Tuning a minibinder against a DUF3575 domain-containing protein

The target, a DUF3575 domain-containing protein from the Bacteroidota/Chlorobiota group: MKNLILLVCVFAFHFTKAQTKSDITPSANVRLSFLIFPFTPLLTVEVRTIGNLTLQFESNFVNTHGANLKYFINNRMDGHYVFMGIALVDNKLLREDGKTTFLPYAGYGYAHRFGHRRQWTFDSRIGIGPTTNADNNSIYPVIKTGVGYLF

The starting binder, 63 residues long: DPDEEFAAKFIEIMLIALYVNMKAKQGDDEGVEEGFERMREIAEGNPILQLMVEMNIEYVESQ

The predicted pose of the binder on its target:
């Protein structure tokens, strides 16, 4: 299994290196997103690190923060991706006492580029992860959607 | 371009939603109500944006 995963990553890296330059070579994406349950707005900043890999940070500046590592399967910052991440959520919708919930999660998403010079992005992702609050030891869905602009 | 118009409205609504969440934490009820009104105004005529706005408002009021 580890060798297959490594082979897929090396193969994907080779395809990335062999790609011709597109009209837009994106380096960053700034989005306004929302988490659907509980519903909260997020400012999301995503930066490309190497090839199809991006690092993403988001926050509502109040009680919800997250960081994600995203891998775009085919193209840079475009189309299908898988991701893993963590969130720190401090609200009463997840815990009655309002204490911080630690949410590690992983999942799948899709970034659709549109508009003039294809610099607008519509990004949606779904994931799951364990809750870490003492009230429940369960699996929690994560659904986030946003609109952004590529730089 | 209708897709870019939707995107611009989405962005404006979500910027206001961030502002409202910060104002609610500060206890500034006037700022919160002003934001709610503005979000509804921007979403006028678009059912998807209207749903998004009402979900934002419901979240803030549940805090």
């Amino acid at each position: 299994m580890k060798n297959l995963i490594l082979l897929v990553c090396v193969f994907a890296f080779h395809f990335t290196k062999a790609q011709t330059k597109s009209d837009i070579t994106p380096s960053a994406n700034v989005r306004l997103s929302f988490l659907i349950f509980p519903f909260t707005p997020l400012l999301t900043v995503e930066v490309r690190t190497i090839g199809n890999l991006t690092l993403q940070f988001e926050s509502n500046f109040v009680n919800t923060h997250g960081a994600n590592l995203k891998y775009f399967i085919n193209n840079r910052m475009d189309g299908h991706y898988v991701f893993m991440g963590i969130a720190l959520v401090d609200n009463k919708l997840l815990r009655e006492d309002g204490k911080t919930t630690f949410l590690p999660y992983a999942g799948y998403g899709y970034a659709h580029r549109f508009g003039h010079r294809r610099q607008w992005t519509f990004d949606s992702r779904i994931g799951i992860g364990p809750t870490t609050n003492a009230d429940n030891n369960s699996i929690y869905p994560v659904i986030k959607t946003g609109v952004g602009y590529l730089f | 371009d209708p897709d870019e118009e939707f995107a611009a409205k989405f962005i404006e609504i979500m910027l206001i939603a961030l502002y409202v969440n910060m104002k609610a934490k500060q206890g500034d009820d006037e700022g919160v109500e002003e934001g709610f009104e503005r979000m509804r105004e921007i979403a006028e005529g678009n059912p998807i944006l209207q749903l998004m706005v009402e979900m934002n408002i419901e979240y803030v009021e549940s805090q």

The site was a largely hydrophobic surface of strands and loops. Binder helix 1 ran from target Phe114 and Trp120, across Val147, Leu32 and Phe34, to Pro41, Phe61 and Val62, while helix 3 lay mainly against target Phe39. All structures and binding outcomes here were predicted by computation, not measured. Each step mutated the baseline, meaning the best binder so far.

Step 1, F10K+I11G+A17L in helix 1, made binding far less likely by the model. Binder Phe10 had rested on target Phe34, Gly146 and Val147, Ile11 on target Leu32 and Val147, and Ala17 on target Pro41. The variant could not be placed reliably. Burying a charge and deleting a hydrophobic side chain were both plausible costs, though neither was tested alone.

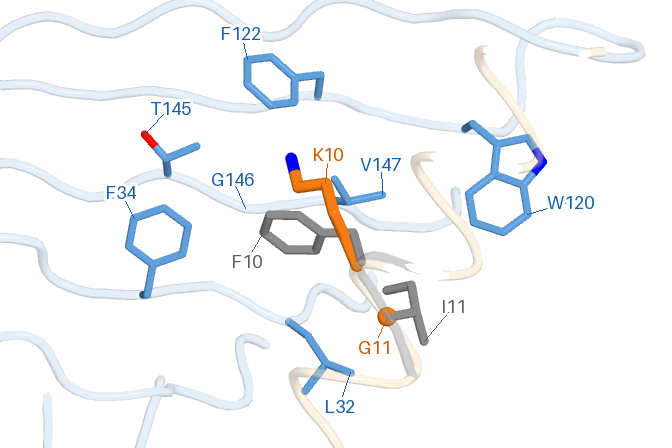
F10K+I11G overlaid on the earlier pose near target Leu32, Phe34 and Val147, with old side chains gray, new ones orange and target residues blue. Throughout, dashed lines are the polar contacts of just the one model drawn; the discussion ignores those that don't recur across predictions.

With L18T in step 2, the model judged the design much less likely to bind. Binder Leu18 had reached from helix 1 to target Leu32, Pro41, Leu42, Leu43, Asn60 and Phe61, and no dependable pose emerged without it. Threonine, shorter and partly polar, probably could not fill this mostly nonpolar pocket.

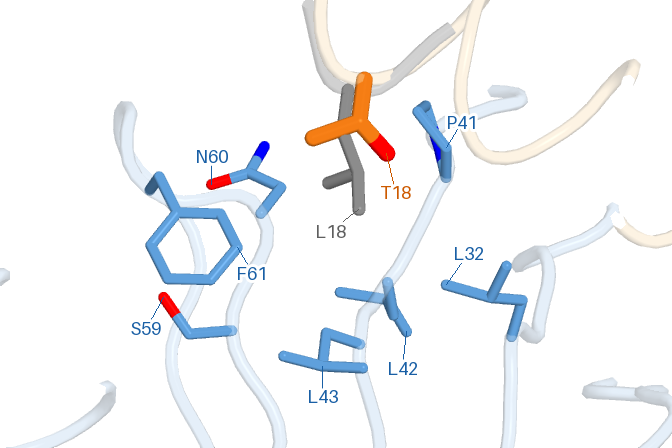
L18T among target Leu32, Pro41, Leu43 and Phe61.

Step 3 combined E4S+A7G+K25L in helix 1, and the predicted chance of binding fell sharply. Binder Glu4 had touched target Gly115 and Trp120 and hydrogen-bonded to the backbone of target His116. Binder Ala7 had met target Phe114 and Trp120, and binder Lys25 target Val62. The new pose was uncertain. A lost hydrogen bond or a helix loosened by glycine might have contributed.

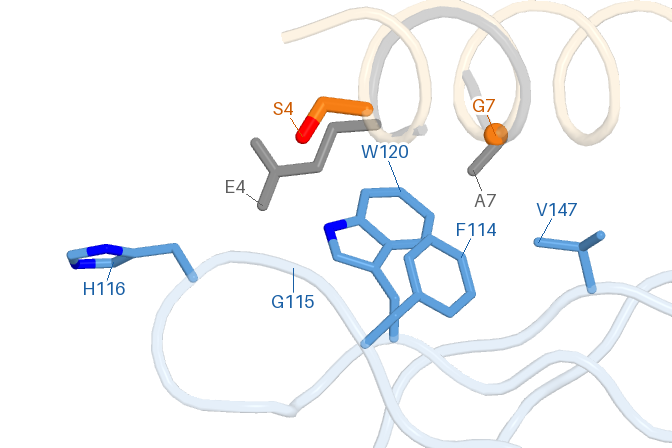
E4S+A7G overlaid on the earlier pose beside target Phe114, His116 and Trp120.

E12Q, in step 4, left the modelled likelihood of binding about the same. Neither side chain at this helix 1 position held a contact with the target, so its charge apparently mattered little.

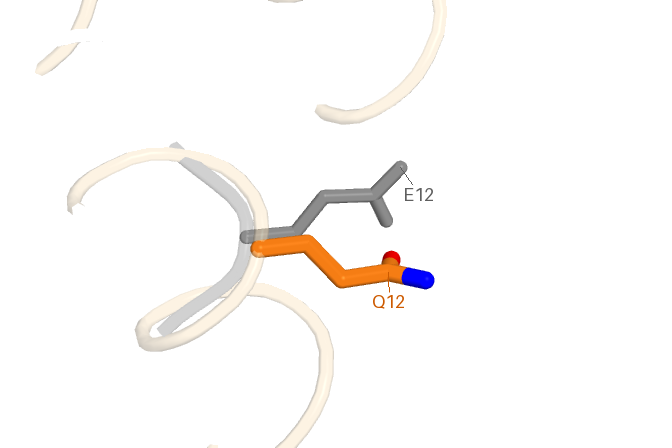
E12Q, with no target residue near enough to draw.

Step 5 tried N56F in helix 3, which the model found less likely to bind. Binder Asn56 had leaned on target Phe39, whereas the ring met target Phe34 and Pro41. Binder Asn21 gained a hydrogen bond to target Thr40, but binder Leu18 and Tyr59 lost target Leu42 and Thr40, respectively. The bulk may have disturbed neighbouring packing. The starting design remained the baseline.

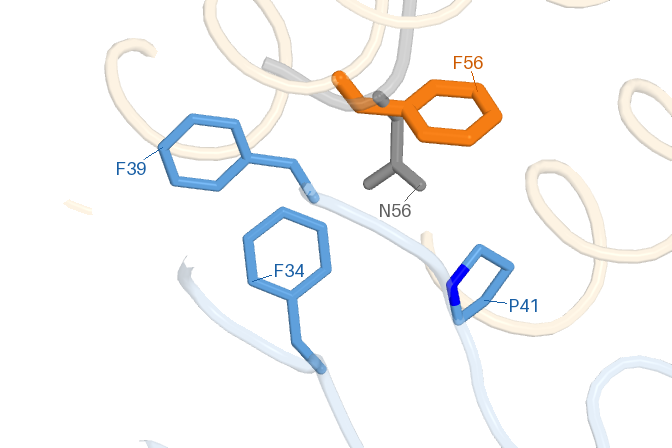
N56F with target Phe34, Phe39 and Pro41.

N21I, in step 6, made the design more likely to bind by the model and was carried forward. Binder Asn21 in helix 1 had touched only target Pro41. Isoleucine kept that contact and added target Val62, suggesting that a nonpolar side chain better suited these two nonpolar neighbours.

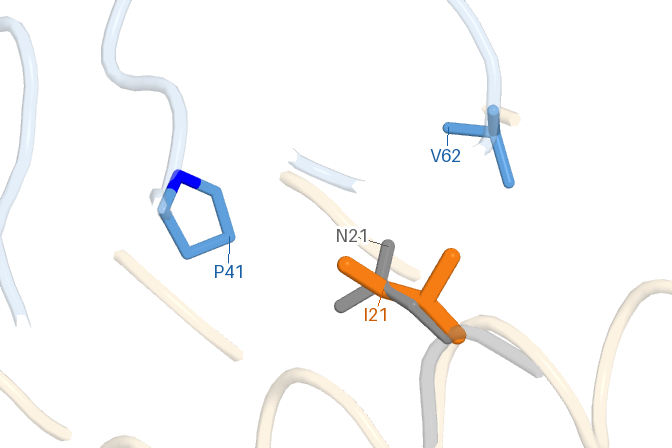
N21I beside target Pro41 and Val62, with the old binder overlaid on the new pose.

In step 7, Y19W made no real difference to the predicted chance of binding and was not kept. Neither ring at this helix 1 position engaged the target consistently, so the larger one seemingly had little to add.

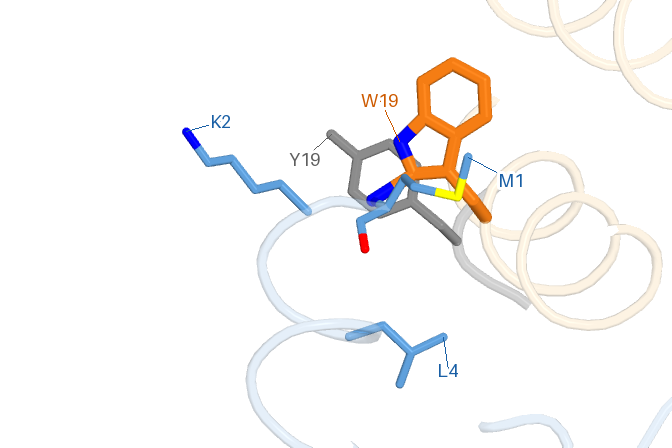
Y19W near target Met1, Lys2 and Leu4.

After S62T in step 8, binding was about as likely by the model, and the baseline stood. Binder Ser62, at the end of helix 3, only grazed target Leu93, and threonine only grazed target Lys92.

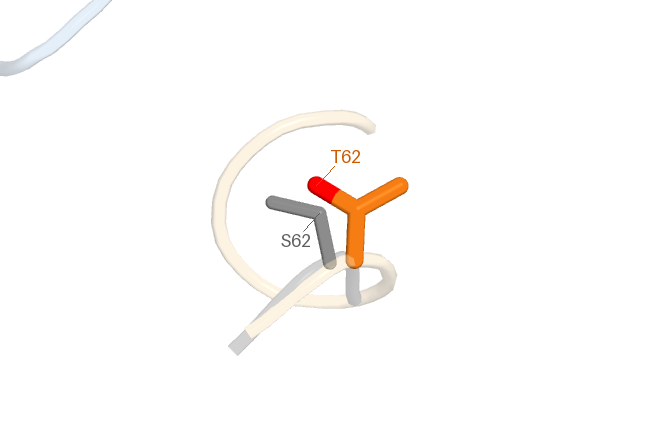
S62T, with the old binder overlaid on the new pose and no target residue in view.

Step 9 introduced M52F+M55F+N56F into helix 3, making predicted binding far less likely. Binder Met52 had contacted target Phe34, while binder Met55 and Asn56 lay on target Phe39. All three new rings met Phe39, with binder Phe52 also keeping Phe34, and the pose moved. Binder Ile21 and Gln63 picked up target Asn60 and Leu94, respectively, but binder Tyr59 lost target Thr40 and Pro41. The rings may have crowded the helix out of place.

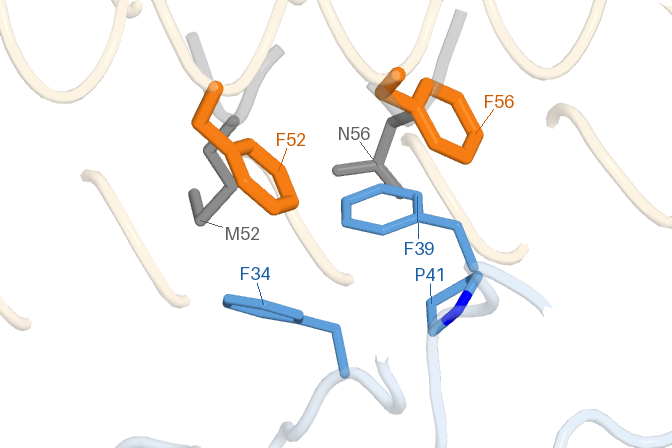
M52F+N56F around target Phe34, Phe39 and Pro41.

A7M+I11L+I16V followed in step 10, and the model rated it much less likely to bind. In helix 1, Ala7 had fitted against target Phe114 and Trp120, Ile11 against target Leu32 and Val147, and Ile16 had no lasting partner. No trustworthy pose resulted. Methionine may have been too long for alanine's space, but the three effects could not be separated.

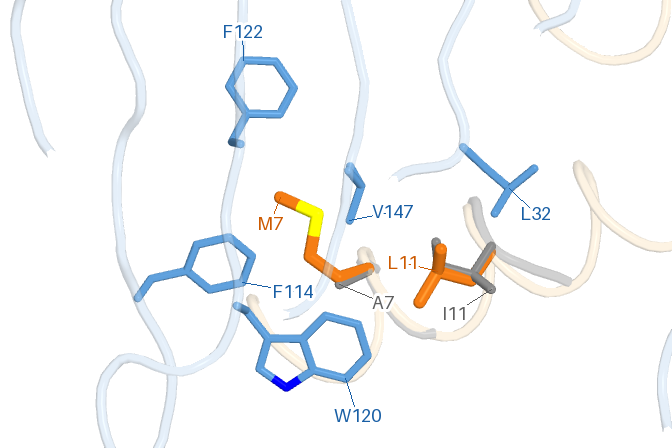
A7M+I11L overlaid on the earlier pose near target Leu32, Phe114, Trp120 and Val147.

Step 11, M14Y, greatly lowered the computed likelihood of binding. Binder Met14, midway along helix 1, had nestled among target Leu32, Phe34 and Pro41, and the variant had no reliable placement. A flexible methionine could presumably adapt to a space that a rigid, hydroxyl-tipped ring could not.

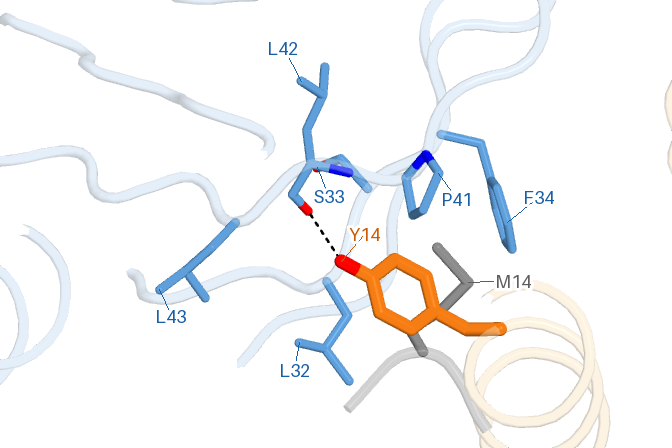
M14Y among target Leu32, Phe34 and Pro41.

With L18F in step 12, the design was far less likely to bind by the model. The ring retained leucine's contacts with target Pro41, Leu42, Leu43 and Asn60 and added target Phe61, while binder Tyr59 lost target Pro41. Touching more residues did not help, perhaps because the ring was too large to seat well.

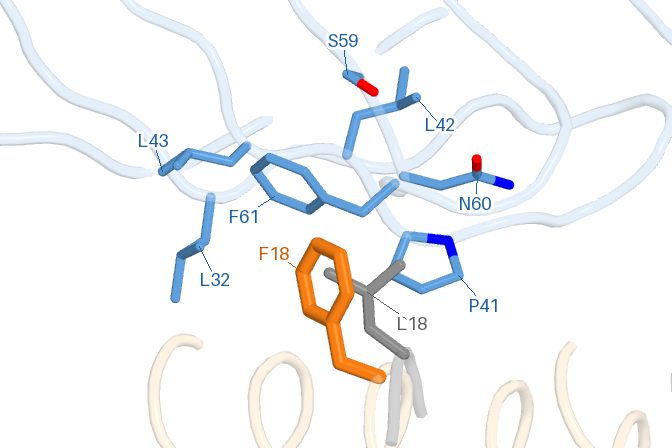
L18F near target Pro41, Leu43, Asn60 and Phe61, with the old binder overlaid on the new pose.

Step 13 made I11V in helix 1, which raised the predicted likelihood of binding and joined N21I in the baseline. Valine touched target Leu32 and Val147 just as isoleucine had, and binder Lys25 lost target Val62. These contacts did not explain the gain, though a slightly smaller branched side chain may have fitted more easily.

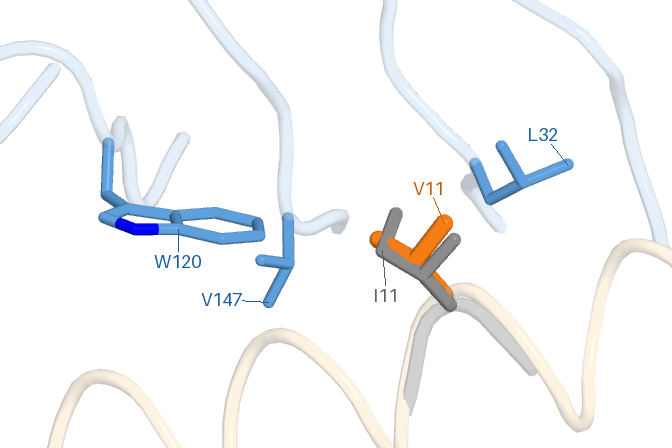
I11V with target Leu32, Trp120 and Val147.

Step 14 applied L18F to this baseline, and modelled binding again became much less likely. The ring added target Leu4 and Phe61 to leucine's partners. Although contacts also appeared elsewhere, binder Met22 lost target Phe61, and binder Tyr59 lost both target Pro41 and a hydrogen bond to target Asn60. Together with L18T, this suggested a pocket matched to leucine's size and hydrophobicity.

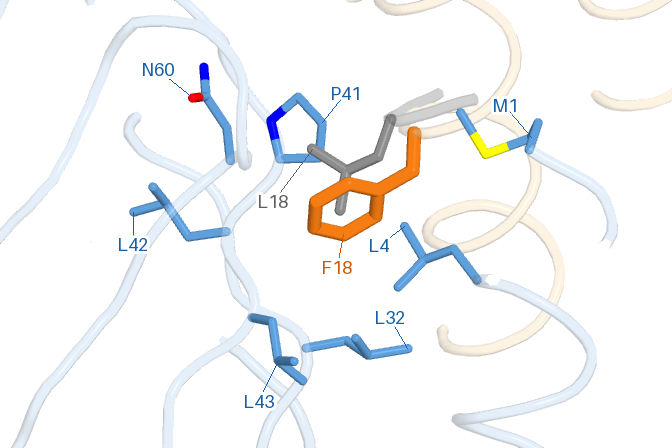
L18F near target Leu4, Pro41, Leu43 and Asn60, with the old binder overlaid on the new pose.

I21L, in step 15, was about as likely to bind by the model, so isoleucine stayed. Leucine kept target Val62 and traded target Pro41 for Asn60. Binder Lys25 regained Val62, and binder Tyr59 formed a hydrogen bond to target Thr40. Either aliphatic shape seemed acceptable here.

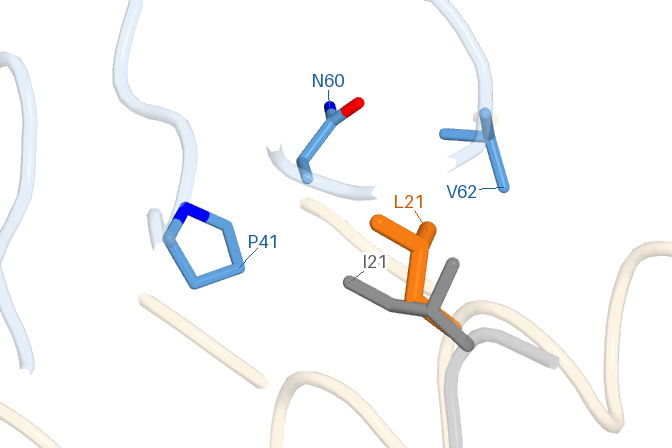
I21L beside target Pro41, Asn60 and Val62.

In step 16, F10I+L15A+Q63K cut the predicted chance of binding steeply. In helix 1, Ile10 kept target Val147 but lost target Phe34 and Gly146, and Ala15 only brushed target Leu32, where leucine had packed. At the binder's tail, Lys63 gave up glutamine's hydrogen bond to target Asn63. Binder Met52 also lost Phe34, and gains at binder Ala17 and Lys25 evidently did not compensate. Each mutation removed something, so none could be singled out.

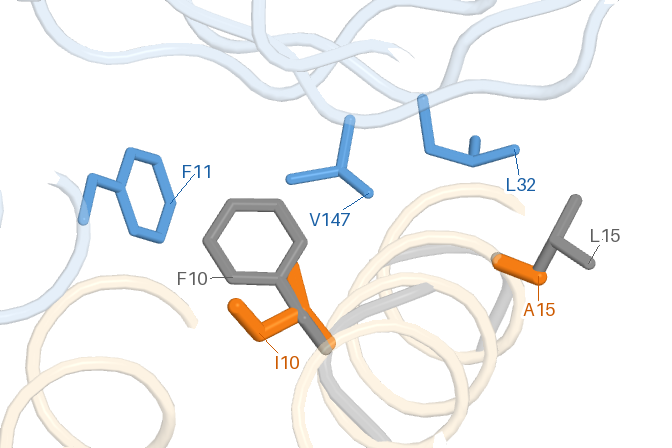
F10I+L15A near target Phe11, Leu32 and Val147, with the old binder overlaid on the new pose.

Step 17, Q50E, left the computed likelihood of binding essentially unchanged and was set aside. This helix 3 position had no persistent target contact with or without the charge.

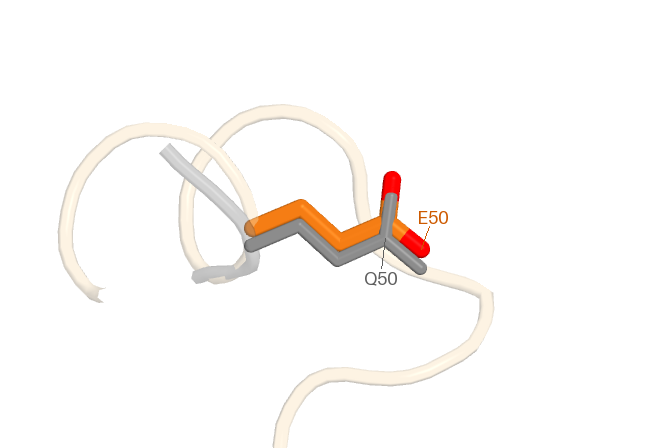
Q50E, with no target residue close enough to show.

Step 18 brought G31A+M52I+E54D, which the model found more likely to bind, and all three entered the baseline. Binder positions 31, in helix 2, and 54, in helix 3, had no stable target contact before or after. Binder Met52 had rested on target Phe34, whereas Ile52 only skimmed target Phe39. Binder Phe10 exchanged target Gly146 for Leu32, binder Lys25 gained target Val62, and binder Val11 lost target Val147. The contacts offered no clear explanation. Alanine may have steadied helix 2, but no variant isolated it.

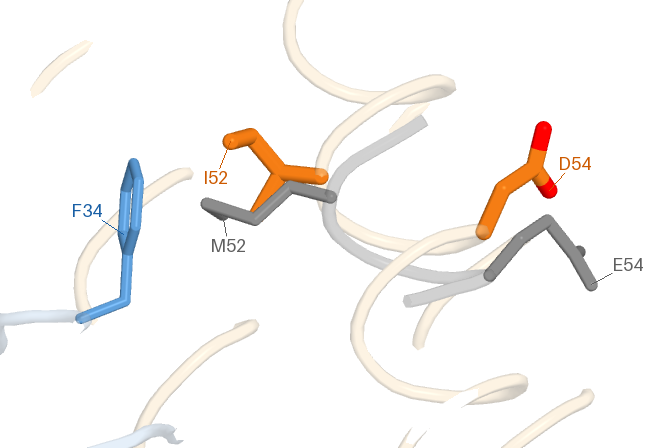
M52I+E54D with target Phe34.

With D3W in step 19, binding became less likely by the model, and aspartate stayed. Both residues, near the start of helix 1, touched target Phe114. Binder Phe10, Ala17 and Leu18 even gained target Gly146, Pro41 and Phe61, respectively, so the contacts did not account for the decline.

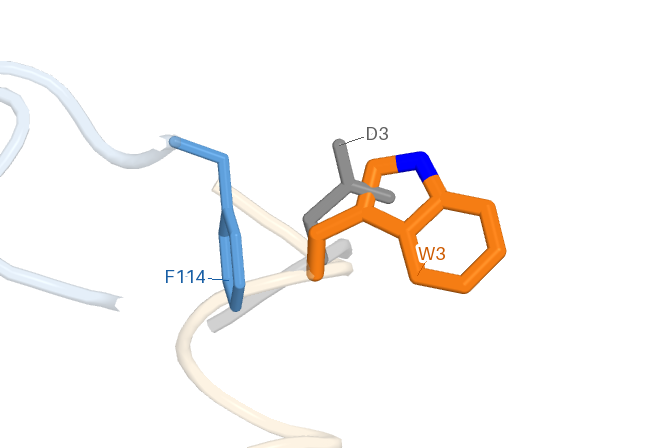
D3W beside target Phe114.

The best design overall came from step 18 and carried I11V+N21I+G31A+M52I+E54D. By the model, it was far more likely to bind than the starting design, and its interface was predicted with confidence.

Its sequence: DPDEEFAAKFVEIMLIALYVIMKAKQGDDEAVEEGFERMREIAEGNPILQLIVDMNIEYVESQ

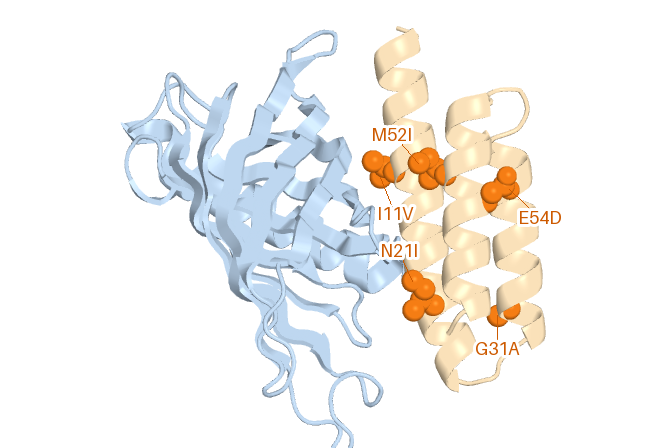
The final complex, with the target pale blue, the binder pale orange and the side chains of I11V+N21I+G31A+M52I+E54D as orange spheres.

Against this target, the predictions favored a closely fitted hydrophobic face on binder helix 1. The clearest preferences were flexible Met14 against target Leu32, Phe34 and Pro41, and Leu18 against target Pro41, Leu42, Leu43 and Asn60. They also favored valine at binder position 11, beside target Leu32, and isoleucine or leucine at position 21, beside target Val62. Binder Glu4 with its hydrogen bond, small Ala7, aromatic Phe10 and nonpolar Leu15 looked worth keeping, although they were changed only in combinations.

The favored design also held binder Met55, Asn56 and Tyr59 against target Phe39, with hydrogen bonds from binder Tyr59 to target Asn60 and from binder Gln63 to target Asn63. The predictions argued against aromatic rings at binder positions 3, 14, 18 and 56, and against a small polar residue at 18, while modest changes at 12, 19, 50 and 62 mattered little. Overall, they favored side chains sized to their space over those that simply reached more of the target.